The target is the ribonuclease P protein component from Planctomycetota.

Target sequence: MNSPRHPLKFPKMLRVRSRLDFAAVYERGVRVSDGCLSLVVLPNDRPTSRLGLAVSKRCGNAVCRNRLKRRLREVFRQSRADLPMGLDLVVQPRADTPLKLDALRQSLISLAKRAARKLAARSREQQAESATGGDSIAGGAS

Starting minibinder sequence: MSEFAREQIEAFLEALENAENKGEVIEAFLQDPDFQKALDELDQEIDDLGDDFQAKHVVLYMLKTIGDNDDLDEEEIDSMAEQAIKYAKELLAQ

The two are predicted to dock like this:
Amino acid sequence: MNSPRHPLKFPKMLRVRSRLDFAAVYERGVRVSDGCLSLVVLPNDRPTSRLGLAVSKRCGNAVCRNRLKRRLREVFRQSRADLPMGLDLVVQPRADTPLKLDALRQSLISLAKRAARKLAARSREQQAESATGGDSIAGGAS
Amino acid sequence: MSEFAREQIEAFLEALENAENKGEVIEAFLQDPDFQKALDELDQEIDDLGDDFQAKHVVLYMLKTIGDNDDLDEEEIDSMAEQAIKYAKELLAQ
């Protein structure tokens, strides 16, 4: 019954991209920040969350930036059980952010949860606007 | 945004819109000391804004993403460059 009627397997359709789409996240994501990190976050259609990094030259030289990237990747890996599922997260550490794993983990988890709440609220607003907009012209609710 | 930063963003936008190779233009501007100063100014303004992000955030984050990630392909760079053009225009319209 569920035979595919579309024999075309385009290479892009078959390619599982492991890295999030930075442009899509920046275009449509919500933004959250604290004293350590700034995140832009967008829901994905996947069972797992994905990490993108953009580390400013203000964070130090190449050696320092690479060390910070490695720490953020480790924090993300360790935090997967505590992070909301299905999010693309672009993480930009603030200048002078601490390198302590506990501080980075606390910031990442807290910000990801705040972003998830903002995304859920945005989704509810969009659903409510579509339902009312279909019935109402200026000023009327029934 | 200062007049200096505005002038740097205007120059960047003009060069990027006219570029055949947008990645090369972005790399050239990222290496330019005056453009770097303008980006640092914008970055400091963002530190003051909390969660209320604007067009300057998108422009800045895209430039930092391209400058920080050596493994972006041409399609990714072109997509971010088109987005940078859009948000640079919004930023300059303010």

All structures and binding effects described here come from computation rather than measurement.

## Round 1: M62L/Q83V

The binder's M62, in helix 4, rests against target Y26. Its Q83, in helix 5, touches target A23 and E27, hydrogen bonding to E27 and to the A23 backbone.

For the binder carrying M62L/Q83V, predicted association is strongly favored over the starting design. L62 keeps the Y26 contact, and V83 meets E27 without the hydrogen bonds. Shorter, less flexible side chains may cost less to hold in place, though neither mutation can be credited alone. Both are carried forward.

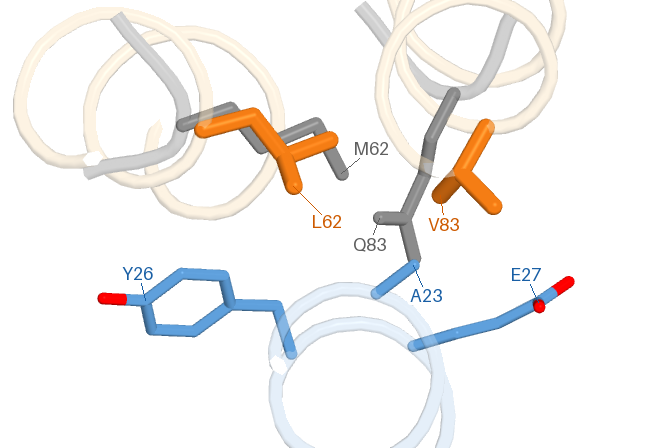
M62L/Q83V near target A23, Y26 and E27, with old side chains in gray, new ones in orange and target residues in blue. Here and below, any dashes link polar atoms that lie close in one sampled model; the discussion ignores those that don't recur across predictions.

## Round 2: Y61R/N69R

Binder Y61, in helix 4, lies against target Y26, R31, V40 and Q92 and hydrogen bonds to R31. In the following loop, N69 hydrogen bonds to the backbone of target L53.

With Y61R/N69R, binding is expected to fall sharply relative to the best design so far. R61 retains Y26 and hydrogen bonds to Q92 but loses R31 and V40, while R69 gives up its bond and sits near target R19. Lost aromatic packing and repulsion between positive charges probably contribute.

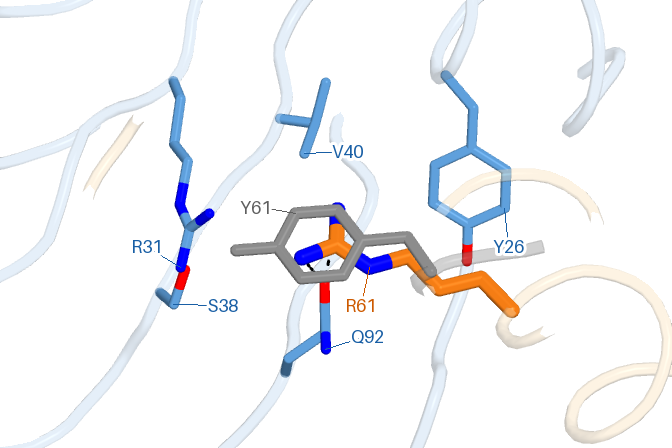
Y61R among target Y26, R31, S38, V40 and Q92.

## Round 3: V83E/K86A

Both positions in binder helix 5 face target E27: V83 touches it and K86 forms a salt bridge with it.

The predicted binding outlook for V83E/K86A is strongly negative. The variant cannot be placed reliably, so its contacts are unknown. Removing a positive charge and adding a negative one beside E27 plausibly turns attraction into repulsion.

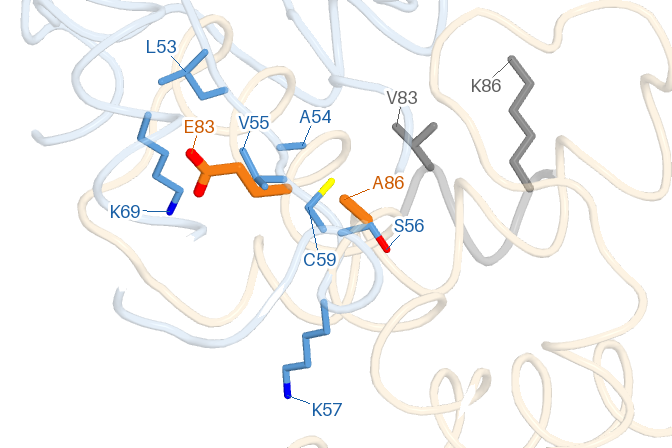
V83E/K86A laid onto the earlier design's pose, with target L53 through K57, C59 and K69 drawn.

## Round 4: Q54E/D73S

These mutations fall in binder loops. Q54 has no consistent partner on the target, whereas D73 forms a salt bridge with target R17.

The modelled association of Q54E/D73S is favored over that of the best design so far. E54 still has no consistent partner, S73 only grazes target R19, and binder E76 loses its packing against R17. However, binder G50 and D52 gain backbone hydrogen bonds to target S33 and R31, respectively, and binder F53 reaches target G29. The benefit may come from a better-seated loop, although neither new side chain's contacts explain it. Both mutations join M62L/Q83V.

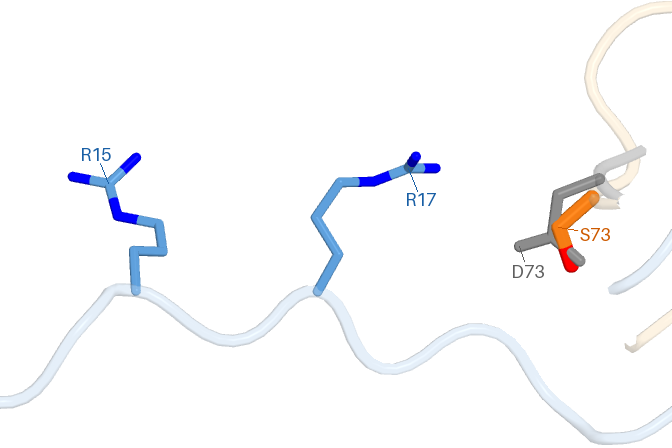
D73S with target R15 and R17.

## Round 5: Y61H/D71N

Histidine replaces the binder tyrosine that spans target Y26, R31, V40 and Q92. Binder loop residue D71 holds target R19 through a salt bridge and a backbone hydrogen bond.

Once Y61H/D71N is introduced, binding is expected to decrease greatly. H61 reaches only Y26 and Q92, and N71 keeps only the backbone bond. Binder F53 also loses target G29, R31 and V40, suggesting that the larger ring at 61 helps support its aromatic neighbor.

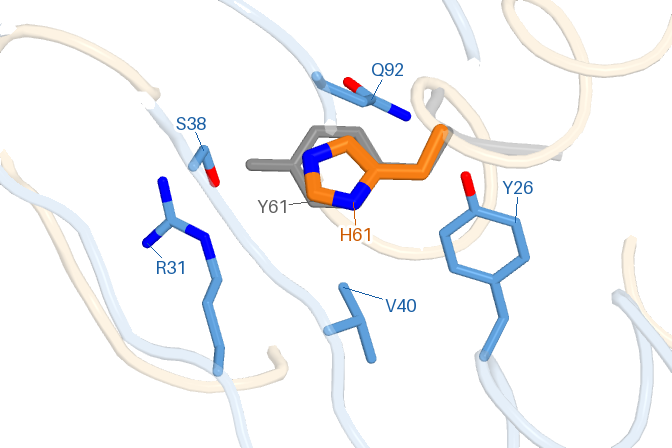
Y61H beside target Y26, R31, S38, V40 and Q92.

## Round 6: Y61H/L72F

The same replacement of Y61 now accompanies a mutation at binder L72, a loop residue touching target F22.

The computed outlook for Y61H/L72F is strongly negative. F72 touches target R19 as well as F22, but H61 retains only target Y26, and binder D68 loses its packing against target A54 and V55. Histidine again covers less surface than tyrosine, making it a likely cause, though it is not tested alone.

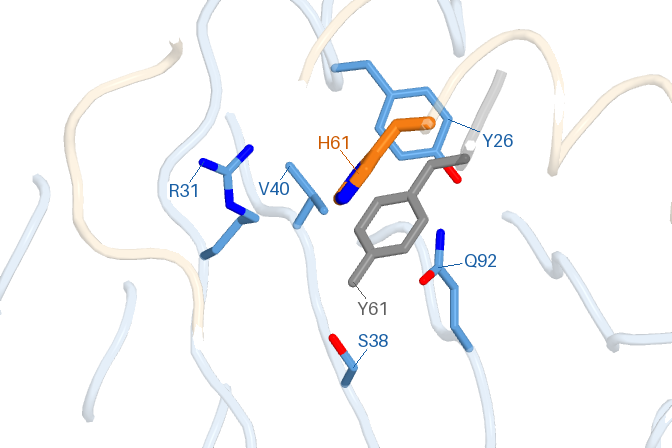
Y61H in this variant, with target Y26, R31, S38, V40 and Q92.

## Round 7: D48G/D51R

In the binder loop before helix 4, D48 forms salt bridges with target R31 and R94 and a backbone hydrogen bond to S33. Binder D51 touches target R31 and V32, hydrogen bonds to the S33 backbone and pairs with R114 and K118.

For the binder carrying D48G/D51R, predicted association is heavily disfavored relative to the best design so far. G48 makes no lasting contact, R51 merely brushes K118, and neighboring backbone bonds disappear. A new salt bridge from binder D40 to target R58 does not compensate. The loop's acids appear to anchor it on this basic patch.

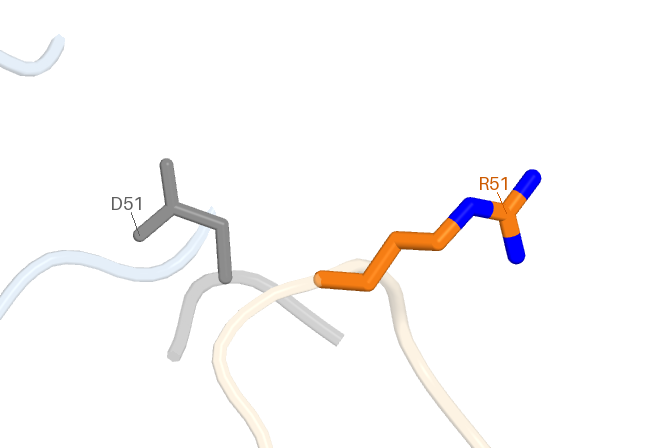
D51R, with the old binder laid onto the new pose and no target residue close enough to draw.

## Round 8: L49Y/V58L

Binder loop residue L49 leans on target D34, while V58, in helix 4, makes only glancing contact with target Y26.

With L49Y/V58L, binding is expected to drop steeply. Y49 touches target D34 and R94 and makes a backbone hydrogen bond to S33, and L58 settles against Y26. Yet binder H57 and Y61 lose their packing against target R31, and binder F53 leaves target G29. The added bulk may make local contacts at its neighbors' expense.

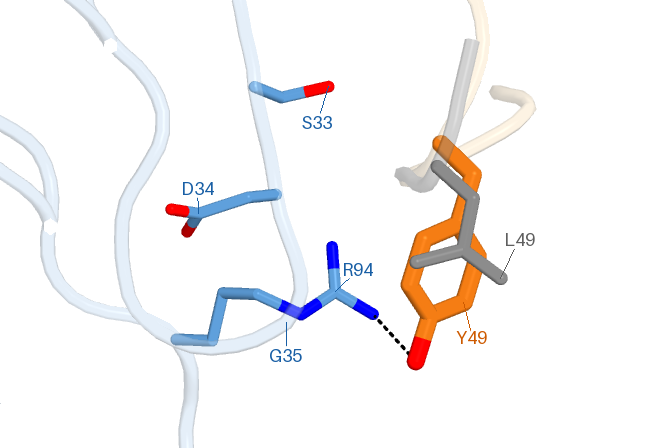
L49Y near target S33, D34, G35 and R94.

## Round 9: D47N/L62F

The binder's D47, in a loop, just reaches target R31, and its L62 sits against target Y26.

The binding forecast for D47N/L62F is strongly negative, and no dependable arrangement of the complex emerges. Phenylalanine may be too bulky beside Y26, or the lost negative charge may matter near R31.

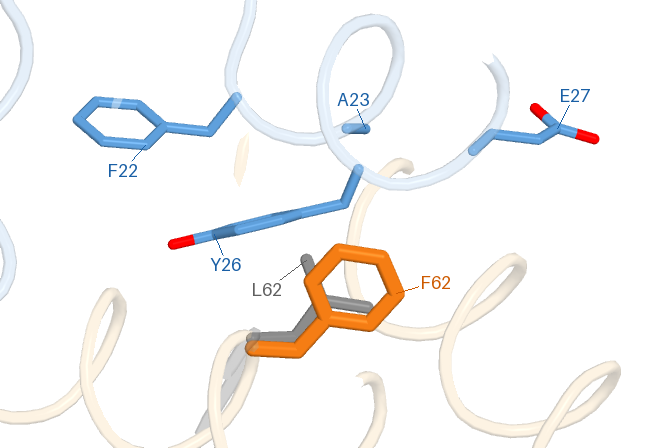
L62F with target F22, A23, Y26 and E27.

## Round 10: L49Q/D68N

Binder L49 contacts target D34. Binder D68, in helix 4, fits against target A54 and V55, hydrogen bonds to the V55 backbone, and holds target K69 by a salt bridge and a backbone hydrogen bond.

Association of the L49Q/D68N binder is predicted to be strongly disfavored. Q49 has no stable contact. N68 preserves the hydrogen bonds but loses the salt bridge and packing. Because asparagine is nearly the same shape as aspartate, charge is a plausible explanation, alongside the lost leucine contact.

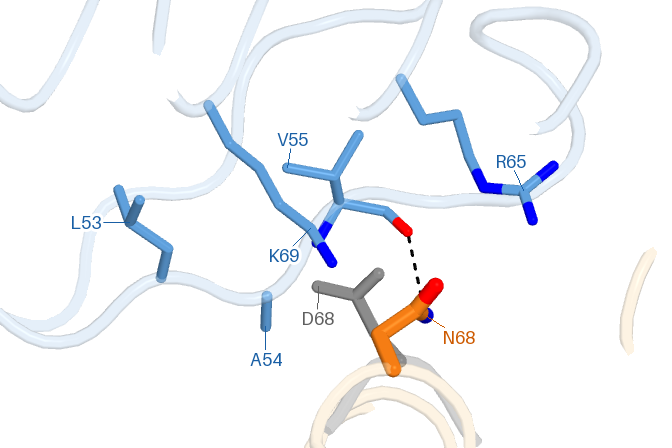
D68N among target L53, A54, V55, R65 and K69.

## Round 11: D51V/T65M

Binder D51 ties its loop to target S33, R114 and K118. T65, in binder helix 4, nestles against target F22 and Y26 and hydrogen bonds to the latter.

Once D51V/T65M is introduced, binding is expected to weaken greatly. The binder's placement is uncertain, leaving only chemical inference: valine cannot form salt bridges, and methionine puts a longer chain with no hydroxyl where threonine fits.

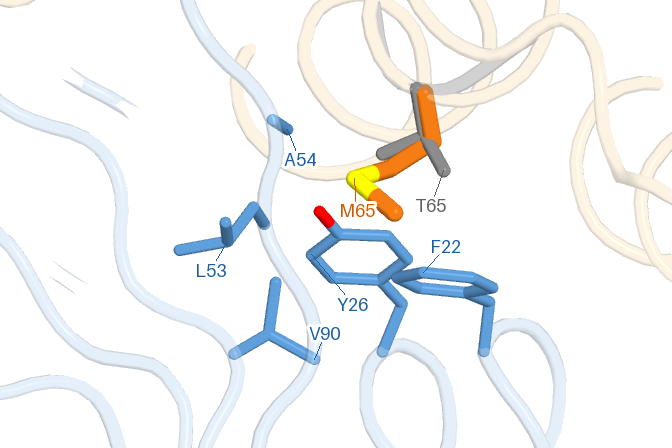
T65M laid onto the earlier design's pose, with target F22, Y26, L53, A54 and V90.

## Round 12: D68N/E76F

Both mutations replace acidic binder residues. D68 pairs with target K69, and E76, in helix 5, pairs with target R19.

The predicted outlook for D68N/E76F is strongly negative, with no trustworthy model of the contacts. Neither replacement can form a salt bridge, which probably loosens this side of the interface.

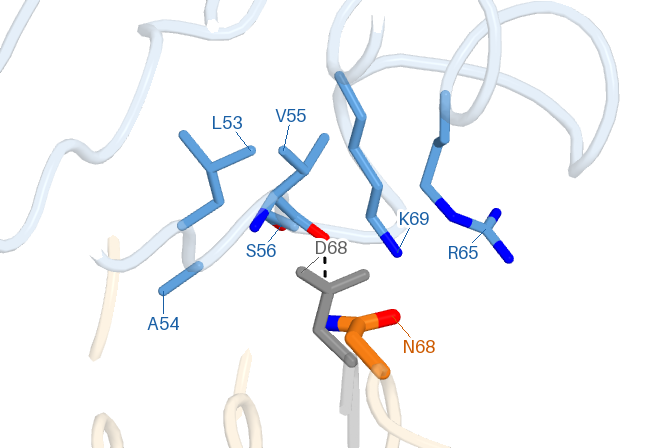
D68N with target L53 through S56, R65 and K69.

## Round 13: I46L/D51N

Binder loop residue I46 skims target R31. D51, the partner of target S33, R114 and K118, becomes its neutral amide counterpart.

For the binder carrying I46L/D51N, computed association is far less favorable than for the best design so far. Both new residues make backbone hydrogen bonds to R31, but the salt bridges at 51 vanish, as do binder G50's bonds to R31 and S33. Similar size without the charge seems insufficient at 51.

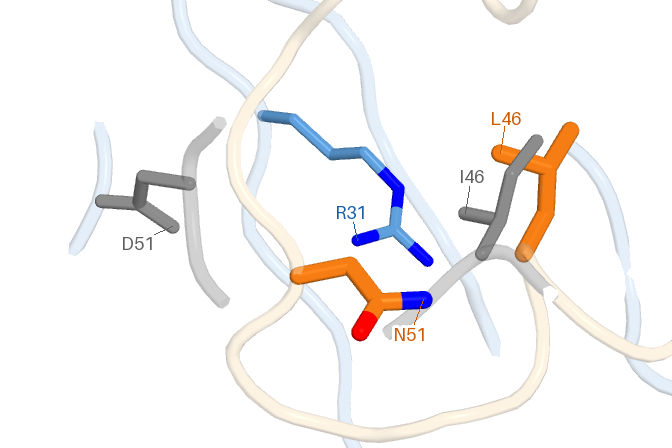
I46L/D51N near target R31, with the old binder laid onto the new pose.

## Round 14: D52W/E76A

Binder loop residue D52 hydrogen bonds through its backbone to target R31, and binder E76 forms a salt bridge with target R19.

With D52W/E76A, binding is expected to decline sharply. W52 keeps the backbone bond, while A76 no longer holds R19. Binder D51 also loses target V32 and R114, so the large indole may disturb the loop even though its own bond survives.

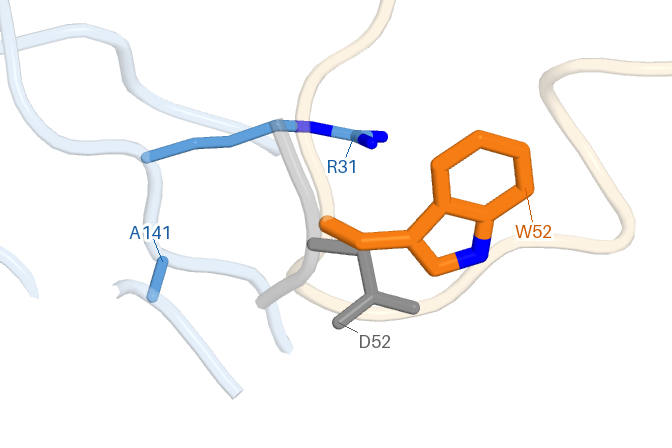
D52W with target R31 and A141.

## Round 15: D51G/E76W

The binder's D51 pairs with target R114 and K118, and its E76 with target R19.

The modelled binding outlook for D51G/E76W is strongly negative, and the binder finds no well-defined position. Removing acids from separate basic patches is a likely reason, and glycine may also make the loop more mobile.

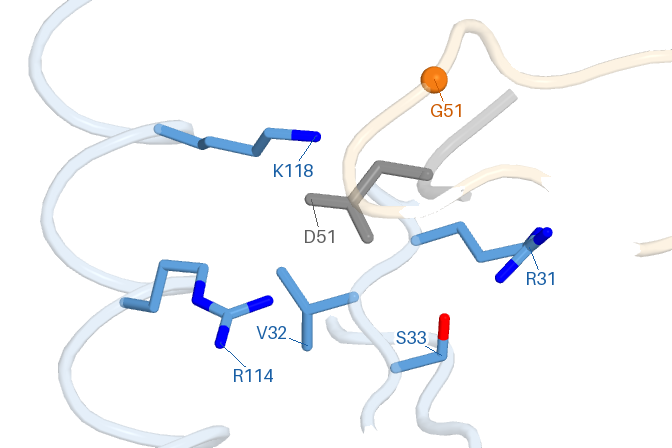
D51G beside target R31, V32, S33, R114 and K118.

## Round 16: F53D/L62M

Binder loop residue F53 lies across target Y26, G29, R31 and V40. Binder L62, also against Y26, returns to methionine.

Predicted association for F53D/L62M is heavily disfavored. M62 touches target A23 and Y26, but D53 makes no persistent contact, and binder G50 loses its backbone bonds. New interactions from binder D40 and H57 do not make up the difference. Even on a basic target, an acid seems a poor substitute for a well-packed ring, although the reversion at 62 may share the cost.

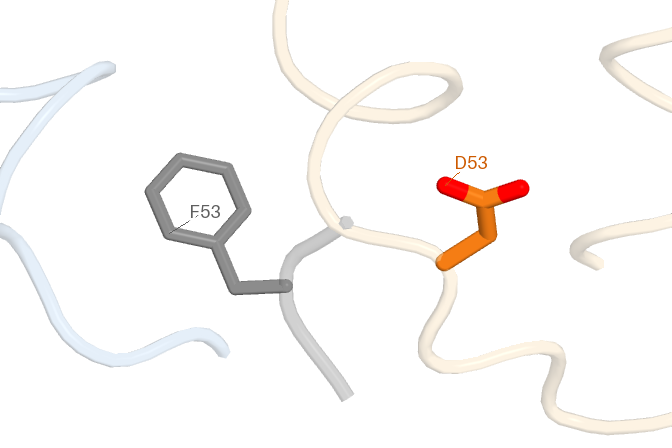
F53D, with the old binder laid onto the new pose and no target residue near enough to show.

## Round 17: T65I/D68E

In binder helix 4, T65 touches target F22 and hydrogen bonds to Y26, while D68 engages target A54, V55 and K69.

Once T65I/D68E is introduced, binding is expected to fall far below that of the best design so far. I65 contacts both rings without the hydrogen bond, and E68 keeps only the K69 salt bridge. The binder shifts, gaining contacts with target S56 and K57 while losing some along R31 to S33. Keeping the charge at 68 is apparently not enough; its reach, the hydroxyl at 65, or both may matter.

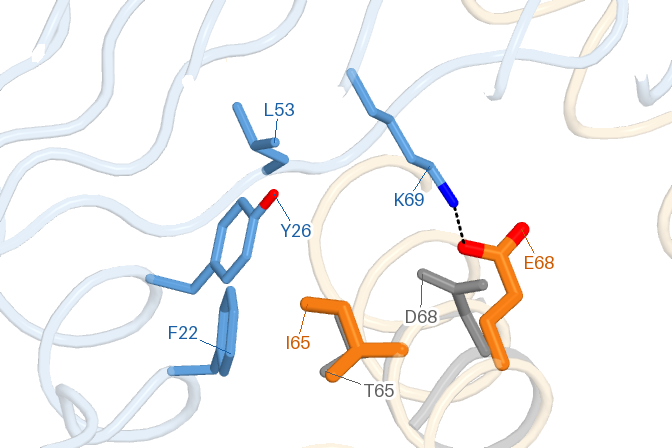
T65I/D68E with target F22, Y26, L53 and K69, the old binder laid onto the new pose.

## Round 18: H57L/T65S

Along binder helix 4, H57 rests against target R31, and T65 against target F22 and Y26.

The predicted outlook for H57L/T65S is strongly negative, and the contacts cannot be assigned with confidence. Serine keeps threonine's hydroxyl but lacks its methyl group, so lost packing could contribute, as could removing histidine from beside R31.

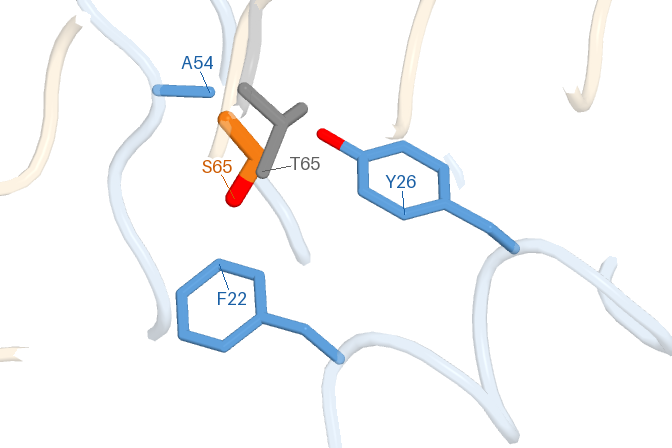
T65S near target F22, Y26 and A54.

## Round 19: K64Q/V83A

Binder K64, in helix 4, touches target S56, and binder V83 touches target E27.

For the binder carrying K64Q/V83A, association is predicted to be strongly disfavored relative to the best design so far. No reliable bound structure results. Both side chains become shorter and may lose packing, but their modest earlier contacts do not readily explain so large an effect.

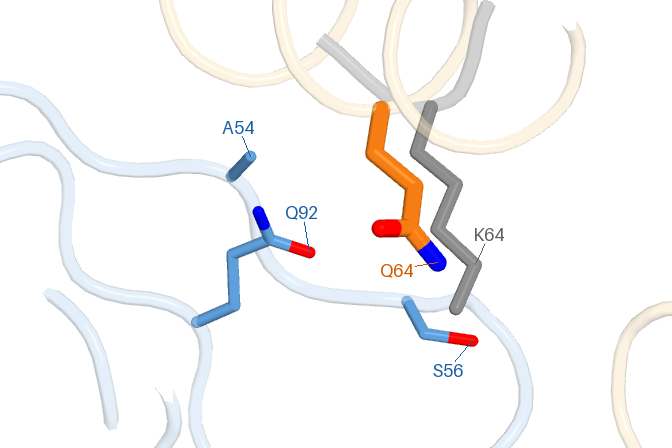
K64Q laid onto the earlier design's pose, with target A54, S56 and Q92.

## What the predictions favor

The best design overall carries Q54E/M62L/D73S/Q83V, from rounds 1 and 4. It has a confidently modelled interface and is predicted to bind far better than the start.

Final sequence: MSEFAREQIEAFLEALENAENKGEVIEAFLQDPDFQKALDELDQEIDDLGDDFEAKHVVLYLLKTIGDNDDLSEEEIDSMAEVAIKYAKELLAQ

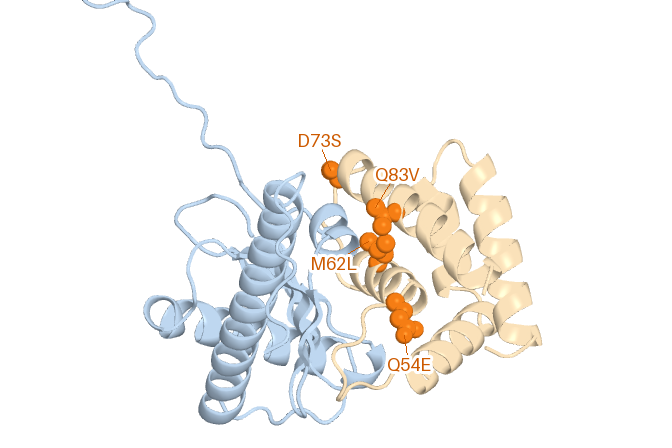
The whole final complex, with the target in pale blue, the binder in pale orange and side chains that differ from the start as orange spheres.

Because mutations come in pairs, preferences at single positions remain inferences. At the center, the predictions favor aromatic binder residues F53 and Y61 over target Y26, R31 and V40. Beside them, they favor leucine at binder position 62 and threonine at 65, which offers both packing against target F22 and Y26 and a hydroxyl for Y26.

Around this center, they favor well-placed acids on the binder: D48 for target R31 and R94, D51 for target R114 and K118, D68 for target K69, and D71 and E76 for target R19. The binder loop from 48 to 52 does best lying close enough for backbone hydrogen bonds to target R31 and S33. Opposite acidic target E27, the preferred binder residues are V83 and K86.

The changes to avoid, on these predictions, are neutralizing or reversing those acids, replacing the central rings with smaller or charged groups, putting negative charge beside target E27, and adding bulk that gains a local contact while displacing its neighbors.